How does a binder grip a surface that is greasy in one place and polar right beside it? The target here, an HTH luxR-type domain-containing protein from Alphaproteobacteria, offers helices bearing hydrophobic side chains next to loops rich in hydrogen-bonding groups. Covering the first sheds water favorably, while covering the second means replacing the bonds that water made.

Target sequence: MDIHANGVRRHVDSTDRDSVNAAHLTPAQVRVMHGVRSGMLNRQIAEDLGIAEATVKAHMTALMRKLNVRNRTQVAIMAQSLAELQ

Starting nanobody (VHH): AVQLQASGGGFVQPGGSLRLSCAASGFTSIIYNSGWFRQAPGKEREFVSSINVIVGITNYADSVKGRFTISRDNSKNTVYLQMNSLRAEDTATYYCAKIVLSAGGIPEVYWGQGTQVTVSS

Predicted starting complex, target first:
Amino acid sequence: MDIHANGVRRHVDSTDRDSVNAAHLTPAQVRVMHGVRSGMLNRQIAEDLGIAEATVKAHMTALMRKLNVRNRTQVAIMAQSLAELQ
Amino acid sequence: AVQLQASGGGFVQPGGSLRLSCAASGFTSIIYNSGWFRQAPGKEREFVSSINVIVGITNYADSVKGRFTISRDNSKNTVYLQMNSLRAEDTATYYCAKIVLSAGGIPEVYWGQGTQVTVSS
């Protein structure tokens, strides 16, 4: 069934707007983000998550797009800002 | 209560300027991204500009590059859109949006009321 009628994408088409992106972070992406905040290397994050290092890099790319940031340092800044809400 | 107040719209002649504001209050989560969209009668809502208010990254639709500038004042939780060299095709209702990021990594989008911009032809 198409996502058209029933509650995920409305006719709003907000998913077409890369520049104001509200797409949900996956649990893996949240864990990658916290590893980056902690200063971990991609290899260390991969080991902790039980996944390949290439998969961590793919999560980083998606994470940067979803957070509207351009590099790993900015991901760390975003992760720190989120942690300060706790 | 969460509030977004968009203001600064009005009537202007072609070539003129307007400055829109989008002020936020009542948020308990951190706002990380803010932006402007516009909708003319009979048209789909379209992206105009955005800013990541934590790191300062800006984006613009091609149709407004070089004429519009988005900026922020984080002490007031306010984002501005300076619109210069306005054209008839910029006539639209302008909507602001702000995106918060909760501790679970779930973004939430909040929309303001629209403010009308009319560029007389």
């Amino acid at each position: 069934m198409d996502i058209h009628a029933n509650g995920v994408r409305r006719h709003v088409d907000s998913t077409d707007r890369d520049s104001v992106n509200a797409a949900h972070l996956t649990p893996a992406q949240v864990r990658v983000m916290h590893g980056v905040r902690s200063g971990m290397l991609n290899r260390q994050i991969a080991e902790d998550l039980g996944i390949a290092e290439a998969t961590v890099k793919a999560h980083m790319t998606a994470l940067m797009r979803k957070l509207n940031v351009r590099n790993r340092t900015q991901v760390a800044i975003m992760a720190q800002s989120l942690a300060e809400l706790q | 209560a969460v509030q977004l107040q968009a203001s600064g719209g009005g009537f202007v002649q072609p070539g003129g300027s307007l400055r829109l504001s989008c002020a936020a209050s009542g948020f308990t989560s951190i706002i990380y991204n803010s932006g402007w969209f516009r909708q003319a009668p009979g048209k789909e809502r379209e992206f105009v500009s955005s800013i990541n208010v934590i790191v300062g990254i800006t984006n613009y639709a091609d149709s407004v590059k070089g004429r519009f500038t988005i900026s922020r004042d984080n002490s007031k939780n306010t984002v501005y859109l300076q619109m210069n060299s306005l054209r008839a095709e910029d006539t639209a209702t302008y909507y602001c949006a702000k995106i918060v990021l909760s501790a679970g990594g779930i973004p939430e989008v909040y929309w303001g009321q629209g403010t009308q911009v009319t560029v007389s032809s």

All structures and binding outcomes here are computed, not measured. Residues are numbered sequentially along each chain, without an antibody numbering scheme. Each design makes substitutions in the parent, the best nanobody so far, mostly in its binding loops, CDR1, CDR2 and CDR3.

What does N33Y/N52A do? The binder's Asn33 and Asn52 both hydrogen-bond to target Asn68, and Asn52 also bonds to the backbone of target Leu67.

Prediction: The pair is expected to hurt. No reliable pose emerges, but losing small polar partners for target Asn68 is a plausible cause.

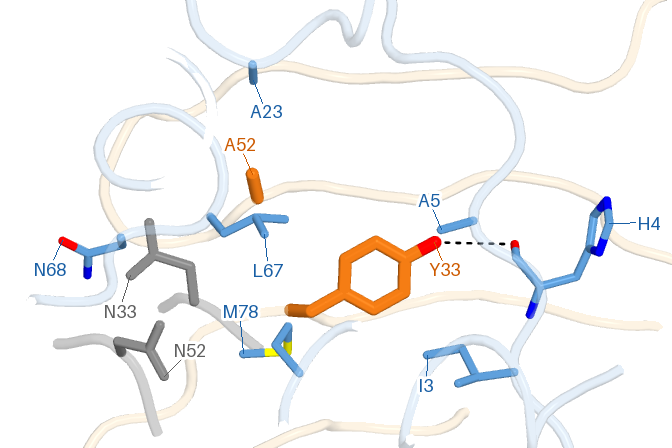
N33Y/N52A near target Leu67 and Asn68, with old side chains gray, new ones orange and target residues blue. The close-ups each come from a single predicted structure, whose polar contacts are dashed; the text follows the consensus of the predictions, so the two can differ.

How about S50Y/I54V? The binder's Ser50 only grazes target Ser19, Val20 and Asn68, while its Ile54 rests on target Met78.

Prediction: Binding is predicted to weaken, and the complex cannot be placed with confidence. Tyrosine may be too bulky, or valine too short.

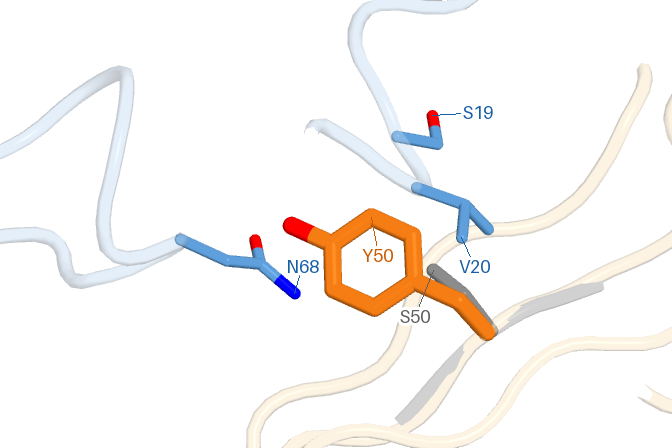
S50Y overlaid on the parent's pose, beside target Ser19, Val20 and Asn68.

What happens in CDR1 with I30Y/Y32F? Binder Ile30 lies against target Ser81 and Leu85, and binder Tyr32 against target Leu67 and Met78.

Prediction: These substitutions are expected to hurt. Without a dependable structure, the added ring cannot be told apart from the lost hydroxyl as the cause.

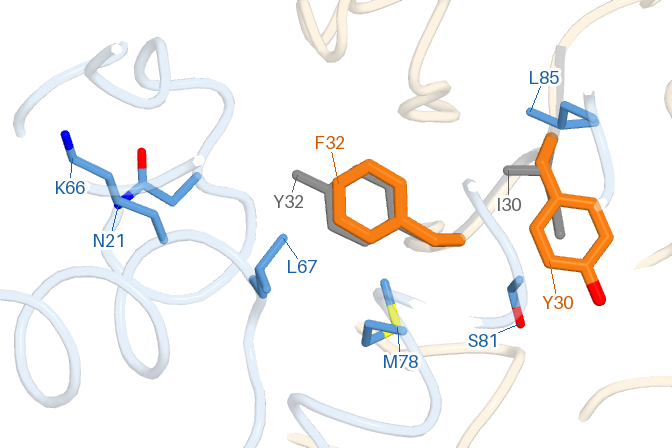
I30Y/Y32F overlaid on the parent's pose, with target Leu67, Met78, Ser81 and Leu85.

How does N33W/I57A fare? Binder Asn33 bonds to target Asn68, and binder Ile57 leans on target Arg70 and Gln74.

Prediction: It is predicted to weaken binding. The pose is uncertain, though tryptophan could crowd a polar spot and alanine offers little surface for packing.

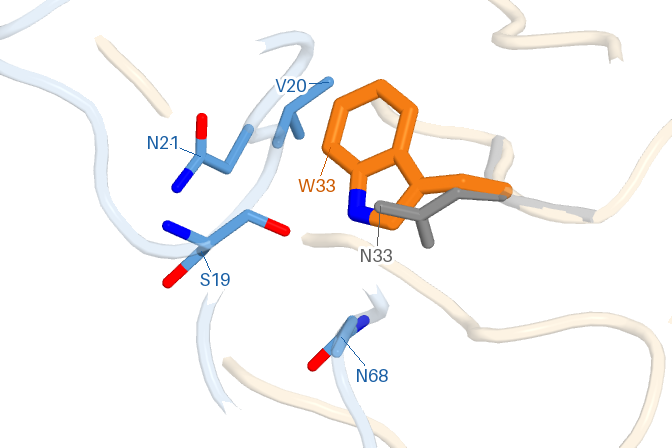
N33W overlaid on the parent's pose, near target Val20 and Asn68.

What about L101V/G104W/V109L in CDR3? The binder's Leu101 touches target Leu82, its Gly104 skims target Val30, and its Val109 meets target Ala22.

Prediction: Together they are expected to hurt. No trustworthy pose is available to show why.

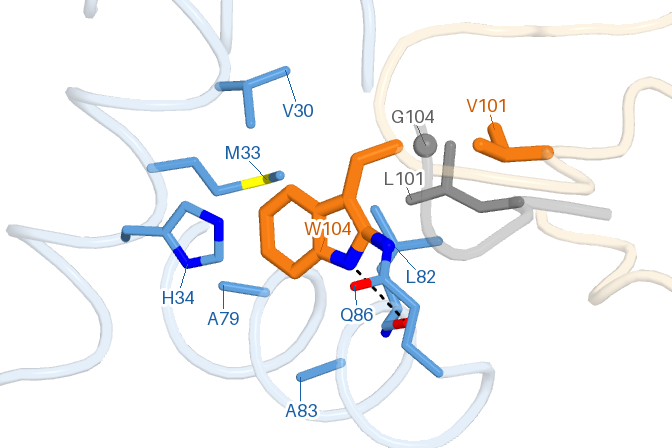
L101V and G104W near target Val30, Leu82 and Gln86.

What comes of I30M/S50L? Binder Ile30 sits on target Ser81 and Leu85, and binder Ser50 hardly reaches target Ser19, Val20 and Asn68.

Prediction: The pair is predicted to strengthen binding greatly, and this design becomes the parent. The binder's Met30 adds target Leu82 to its neighbors, and its Leu50 settles against target Val20. The pose shifts, costing binder Asn59 its bond to target Arg70. More buried hydrophobic surface probably outweighs that loss, though neither substitution can take sole credit.

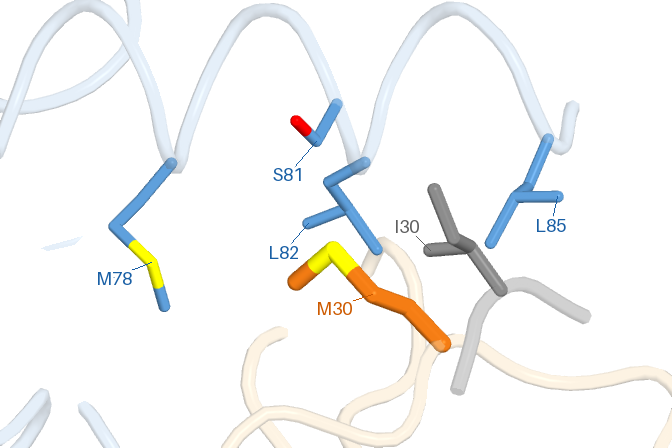
I30M among target Met78, Ser81, Leu82 and Leu85.

Where does V55T/E108T lead? Binder Val55 nestles against target Gln74 and Ile77, while binder Glu108 has no lasting contact.

Prediction: It is expected to hurt badly, with no settled pose. Threonine resembles valine in shape but replaces a methyl with a hydroxyl, which may be costly to bury. The lost charge could also matter.

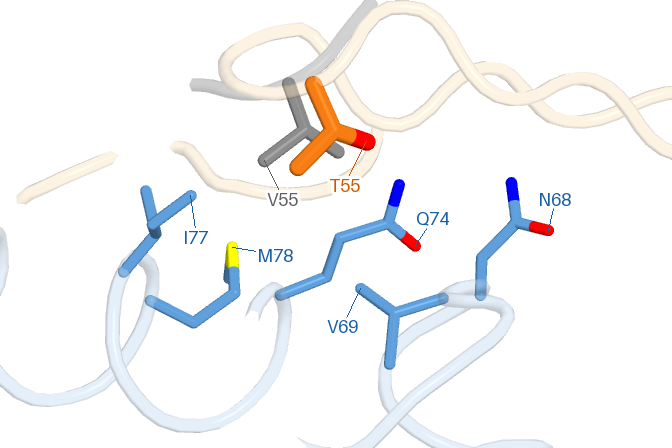
V55T beside target Gln74, Ile77 and Met78.

And V55T/N59Y? Binder Val55 again starts against target Gln74 and Ile77, and binder Asn59 hydrogen-bonds to target Asn68.

Prediction: Much weaker binding is predicted, again without a reliable structure. Suspicion falls on the recurring V55T, although it is not tested alone.

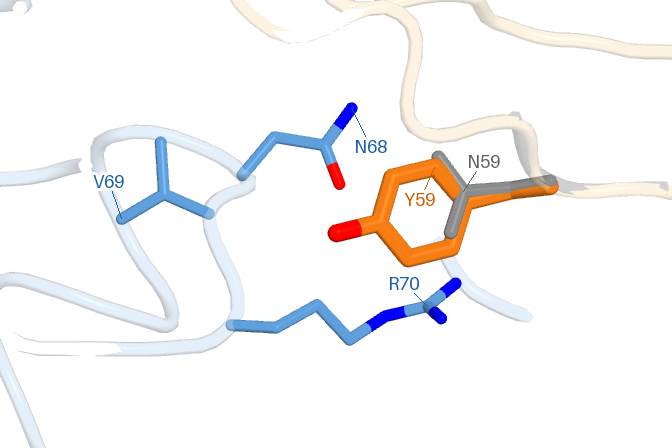
N59Y overlaid on the parent's pose, by target Asn68, Val69 and Arg70.

What does I57T/P107V change? Binder Ile57 contacts target Arg70 and Gln74, and binder Pro107 lies along target Ala22, Ala23 and His24.

Prediction: This pair is expected to help, and both substitutions carry forward. In a shifted pose, binder Thr57 stays on target Arg70 and hydrogen-bonds to target Gln74. Binder Val107 keeps proline's contacts and adds a backbone bond to target His24, perhaps because it has the backbone NH and freedom that proline lacks. Elsewhere, binder Leu101 gains target Leu25 and binder Ile99 loosens from target Ala22. The new hydrogen bonds may explain the gain.

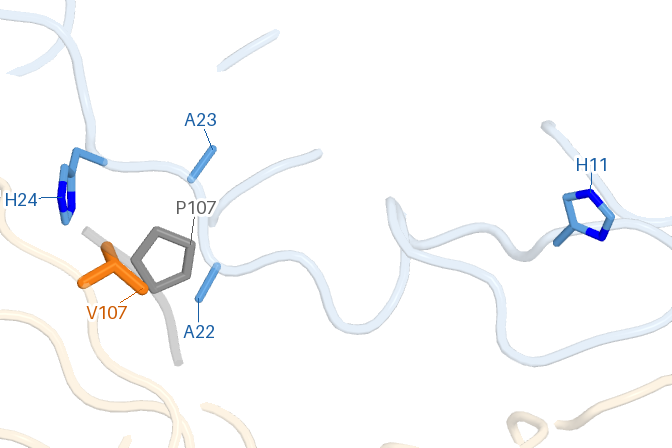
P107V alongside target Ala22, Ala23 and His24.

What is the effect of I99K/E108T/V109L? The binder's Ile99 and Val109 now only brush target Val20 and Ala22, and its Glu108 has no regular partner.

Prediction: Binding is expected to stay about the same, so the parent stands. Binder Lys99 forms a salt bridge with target Asp16 and touches target Ser19, while the other new residues make no stable contact. As the pose moves, binder Val55 gains target Val69, but binder Tyr32 loses a bond to the backbone of target Lys66. Gains and losses may cancel.

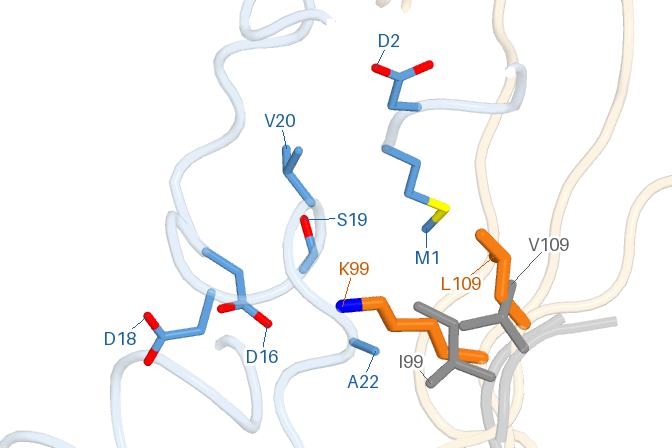
I99K and V109L near target Asp16, Ser19, Val20 and Ala22.

How does N33S/N59Y/I99K compare? The binder's Asn33 and Asn59 both bond to target Asn68, while its Ile99 makes glancing contact with target Val20 and Ala22.

Prediction: The trio is predicted to strengthen binding and gives the new parent. The pose adjusts so that binder Ser33 and Lys99 hydrogen-bond to target Asn68, and binder Leu50 presses against it. Binder Tyr59 bonds to that residue's backbone and covers both it and target Arg70. A closer fit around this loop is the likely reason, with the credit undivided.

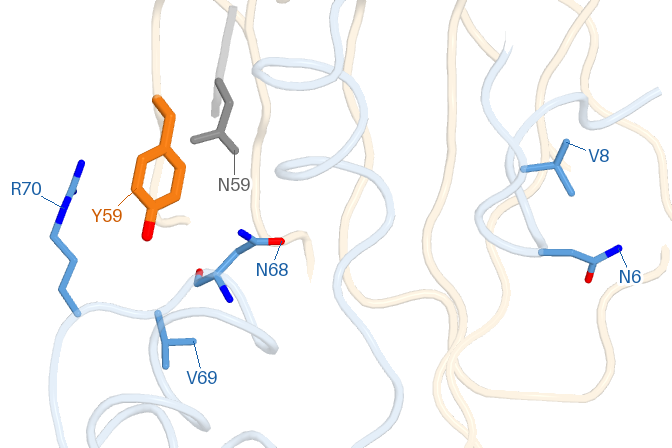
N59Y next to target Asn68, Val69 and Arg70.

What follows from M30S/V55T/Y59N? Binder Met30 spans target Ser81, Leu82 and Leu85, binder Val55 meets target Gln74 and Ile77, and binder Tyr59 covers target Asn68 and Arg70.

Prediction: A large loss of binding is expected. Binder Ser30 scarcely reaches target Leu85, binder Thr55 lies on target Gln74 and Met78, and binder Asn59 offers just a bond to target Asn68. In the altered pose, binder Ser33 and Asn52 lose their bonds to that asparagine. The helix and loop contacts seem to suffer together.

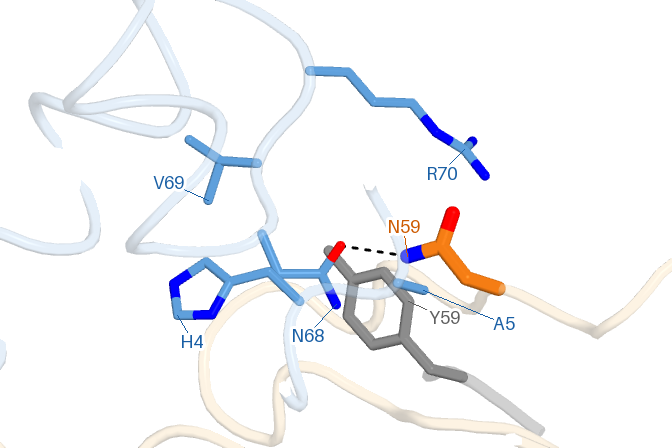
Y59N by target Asn68, Val69 and Arg70.

What about M30S/I106V/V107G? Binder Met30 rests on target Ser81, Leu82 and Leu85, while binder Ile106 and Val107 both touch target His24.

Prediction: This design is expected to hurt. Binder Ser30 keeps only target Leu85. Binder Gly107 retains the backbone bond to target His24, but packing there largely disappears. New contacts, from binder Ile54 to target Ser81 and binder Val109 to target Asn21, apparently fail to compensate for the smaller side chains.

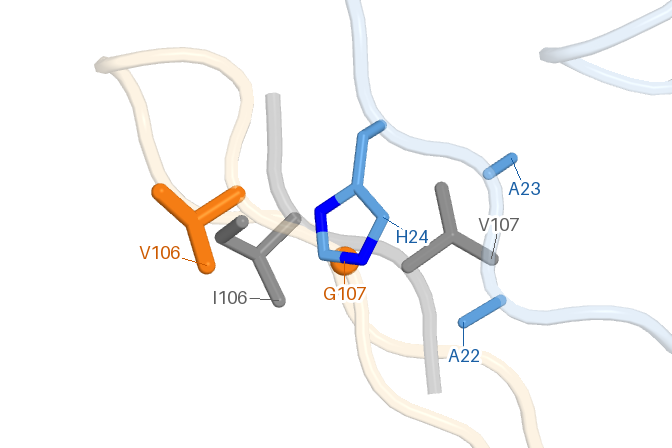
I106V and V107G beside target Ala22, Ala23 and His24.

How does the site respond to Y32W/L50R/T58K? Binder Tyr32 bonds to the backbone of target Lys66 and lies on target Leu67 and Met78. Binder Leu50 touches target Asn68, and the backbone of binder Thr58 bonds to target Arg70.

Prediction: Binding is predicted to weaken sharply. Binder Trp32 still packs, now on target Asn68 too, but lacks tyrosine's bond. Binder Arg50 bonds to target Asn68, while binder Lys58 nearly leaves target Arg70. The pose shifts, and binder Ser33, Asn52 and Thr57 lose hydrogen bonds, suggesting that the added bulk disrupts the polar network.

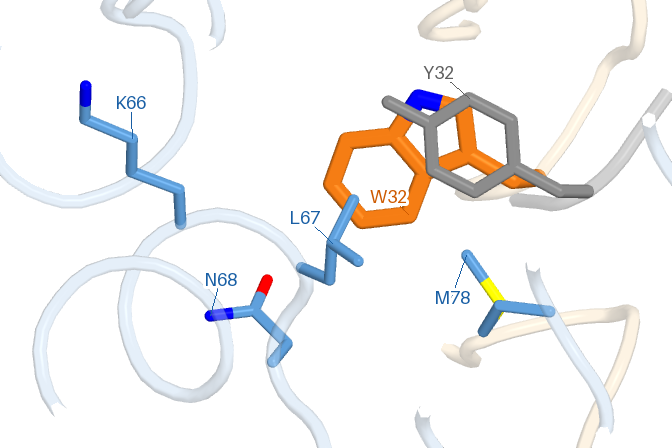
Y32W with target Lys66, Leu67, Asn68 and Met78.

What does Y32R/L101H do? Binder Tyr32 engages target Lys66, Leu67 and Met78, and binder Leu101 contacts target Leu25 and Leu82.

Prediction: The pair is expected to hurt severely. No convincing pose results, but charged or polar groups probably suit these largely hydrophobic surroundings poorly.

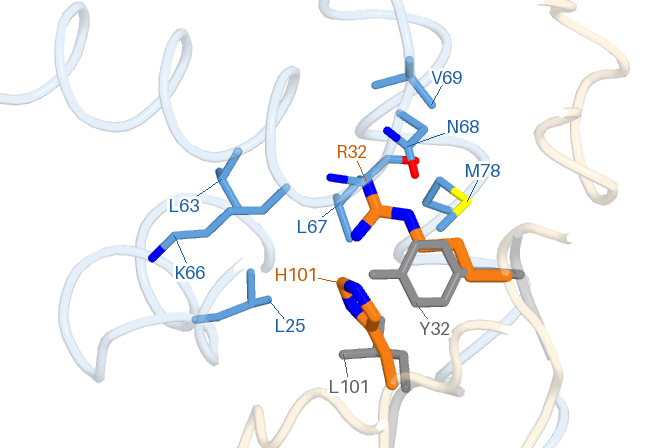
Y32R/L101H overlaid on the parent's pose, near target Leu25, Lys66, Leu67 and Met78.

And V55T/Y59N/V109L? Binder Val55 sits on target Gln74 and Ile77, binder Tyr59 on target Asn68 and Arg70, and binder Val109 just grazes target Val20 and Asn21.

Prediction: These substitutions are predicted to weaken binding. Binder Leu109 reaches target Val20, but binder Thr55 trades target Ile77 for Met78, and binder Asn59 bonds to target Asn68 without the ring's packing. The pose moves, binder Tyr32 and Ser33 lose hydrogen bonds, and binder Leu50 leaves target Asn68. The setback is milder than with M30S/V55T/Y59N, hinting that binder Met30 matters, though its Leu109 could also soften the loss.

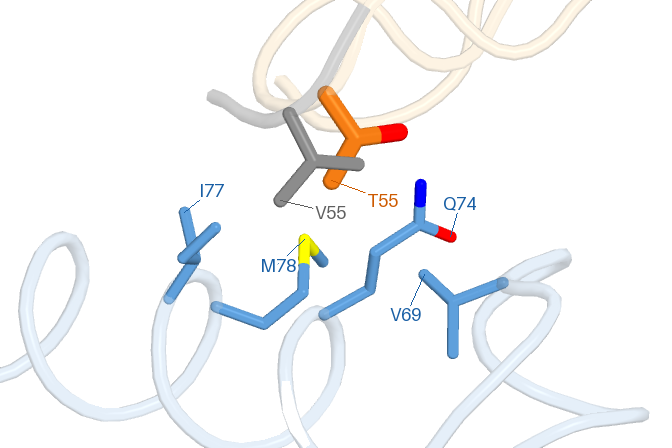
V55T among target Val69, Gln74, Ile77 and Met78.

What happens with Y32E/Y59S? Binder Tyr32 covers target Leu67 and Met78, binder Tyr59 covers target Asn68 and Arg70, and each bonds to the target's backbone.

Prediction: Replacing them is expected to hurt. Binder Glu32 keeps the packing partners but not the bond, and binder Ser59 loses steady contact. Binder Ser33 and Thr57 drop hydrogen bonds, and binder Trp111 leaves target Val20. Binder Lys99 finds the backbone of target Val20 and Asn21, and binder Asn52 meets target Met78, apparently too little to replace the rings.

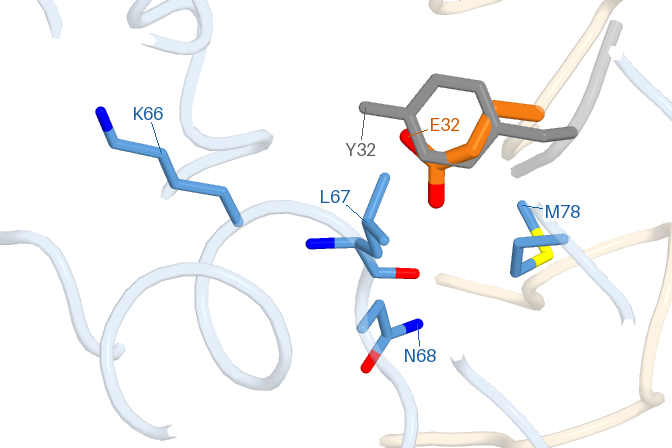
Y32E near target Lys66, Leu67, Asn68 and Met78.

The best design overall is I30M/N33S/S50L/I57T/N59Y/I99K/P107V. It is predicted to bind far more strongly than the start, with a confidently modelled interface.

Final sequence: AVQLQASGGGFVQPGGSLRLSCAASGFTSMIYSSGWFRQAPGKEREFVSLINVIVGTTYYADSVKGRFTISRDNSKNTVYLQMNSLRAEDTATYYCAKKVLSAGGIVEVYWGQGTQVTVSS

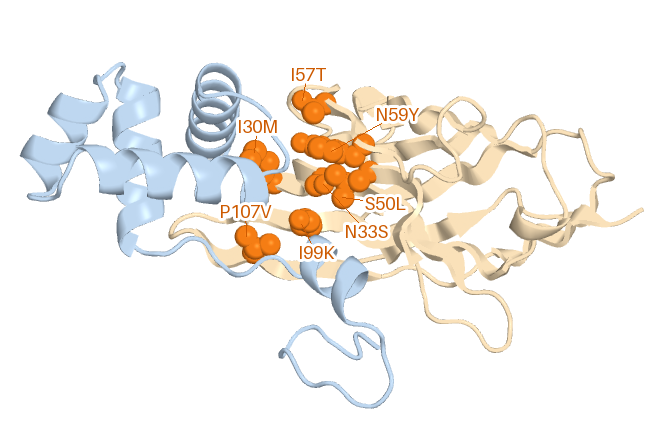
The whole final complex, with the target pale blue, the binder pale orange and side chains that differ from the start as orange spheres.

On the target's helices, the predictions favor hydrophobic cover: binder Met30 over target Leu82 and Leu85, binder Ile54 on target Met78, binder Val55 on target Ile77, and binder Leu101 on target Leu82. The binder's framework residues Phe37 and Trp111 cover target Val20.

Around target Asn68 they favor hydrogen-bond partners, namely binder Ser33, Asn52 and Lys99, with binder Leu50 packed alongside and binder Thr57 bonding to nearby target Gln74. Tyrosines at binder positions 32 and 59 serve both chemistries, packing while bonding to the target's backbone. At target His24 and Leu25, the favored CDR3 combines backbone bonds from Gly105 and Val107 with packing from Ile106 and Val107.

Because substitutions came in groups, the warnings about single positions are inferences. The predictions argue against large aromatics at binder position 33, tyrosine or arginine at 50, polar residues at 55 and 101, replacing Tyr32, and shrinking 30, 59, 106 or 107.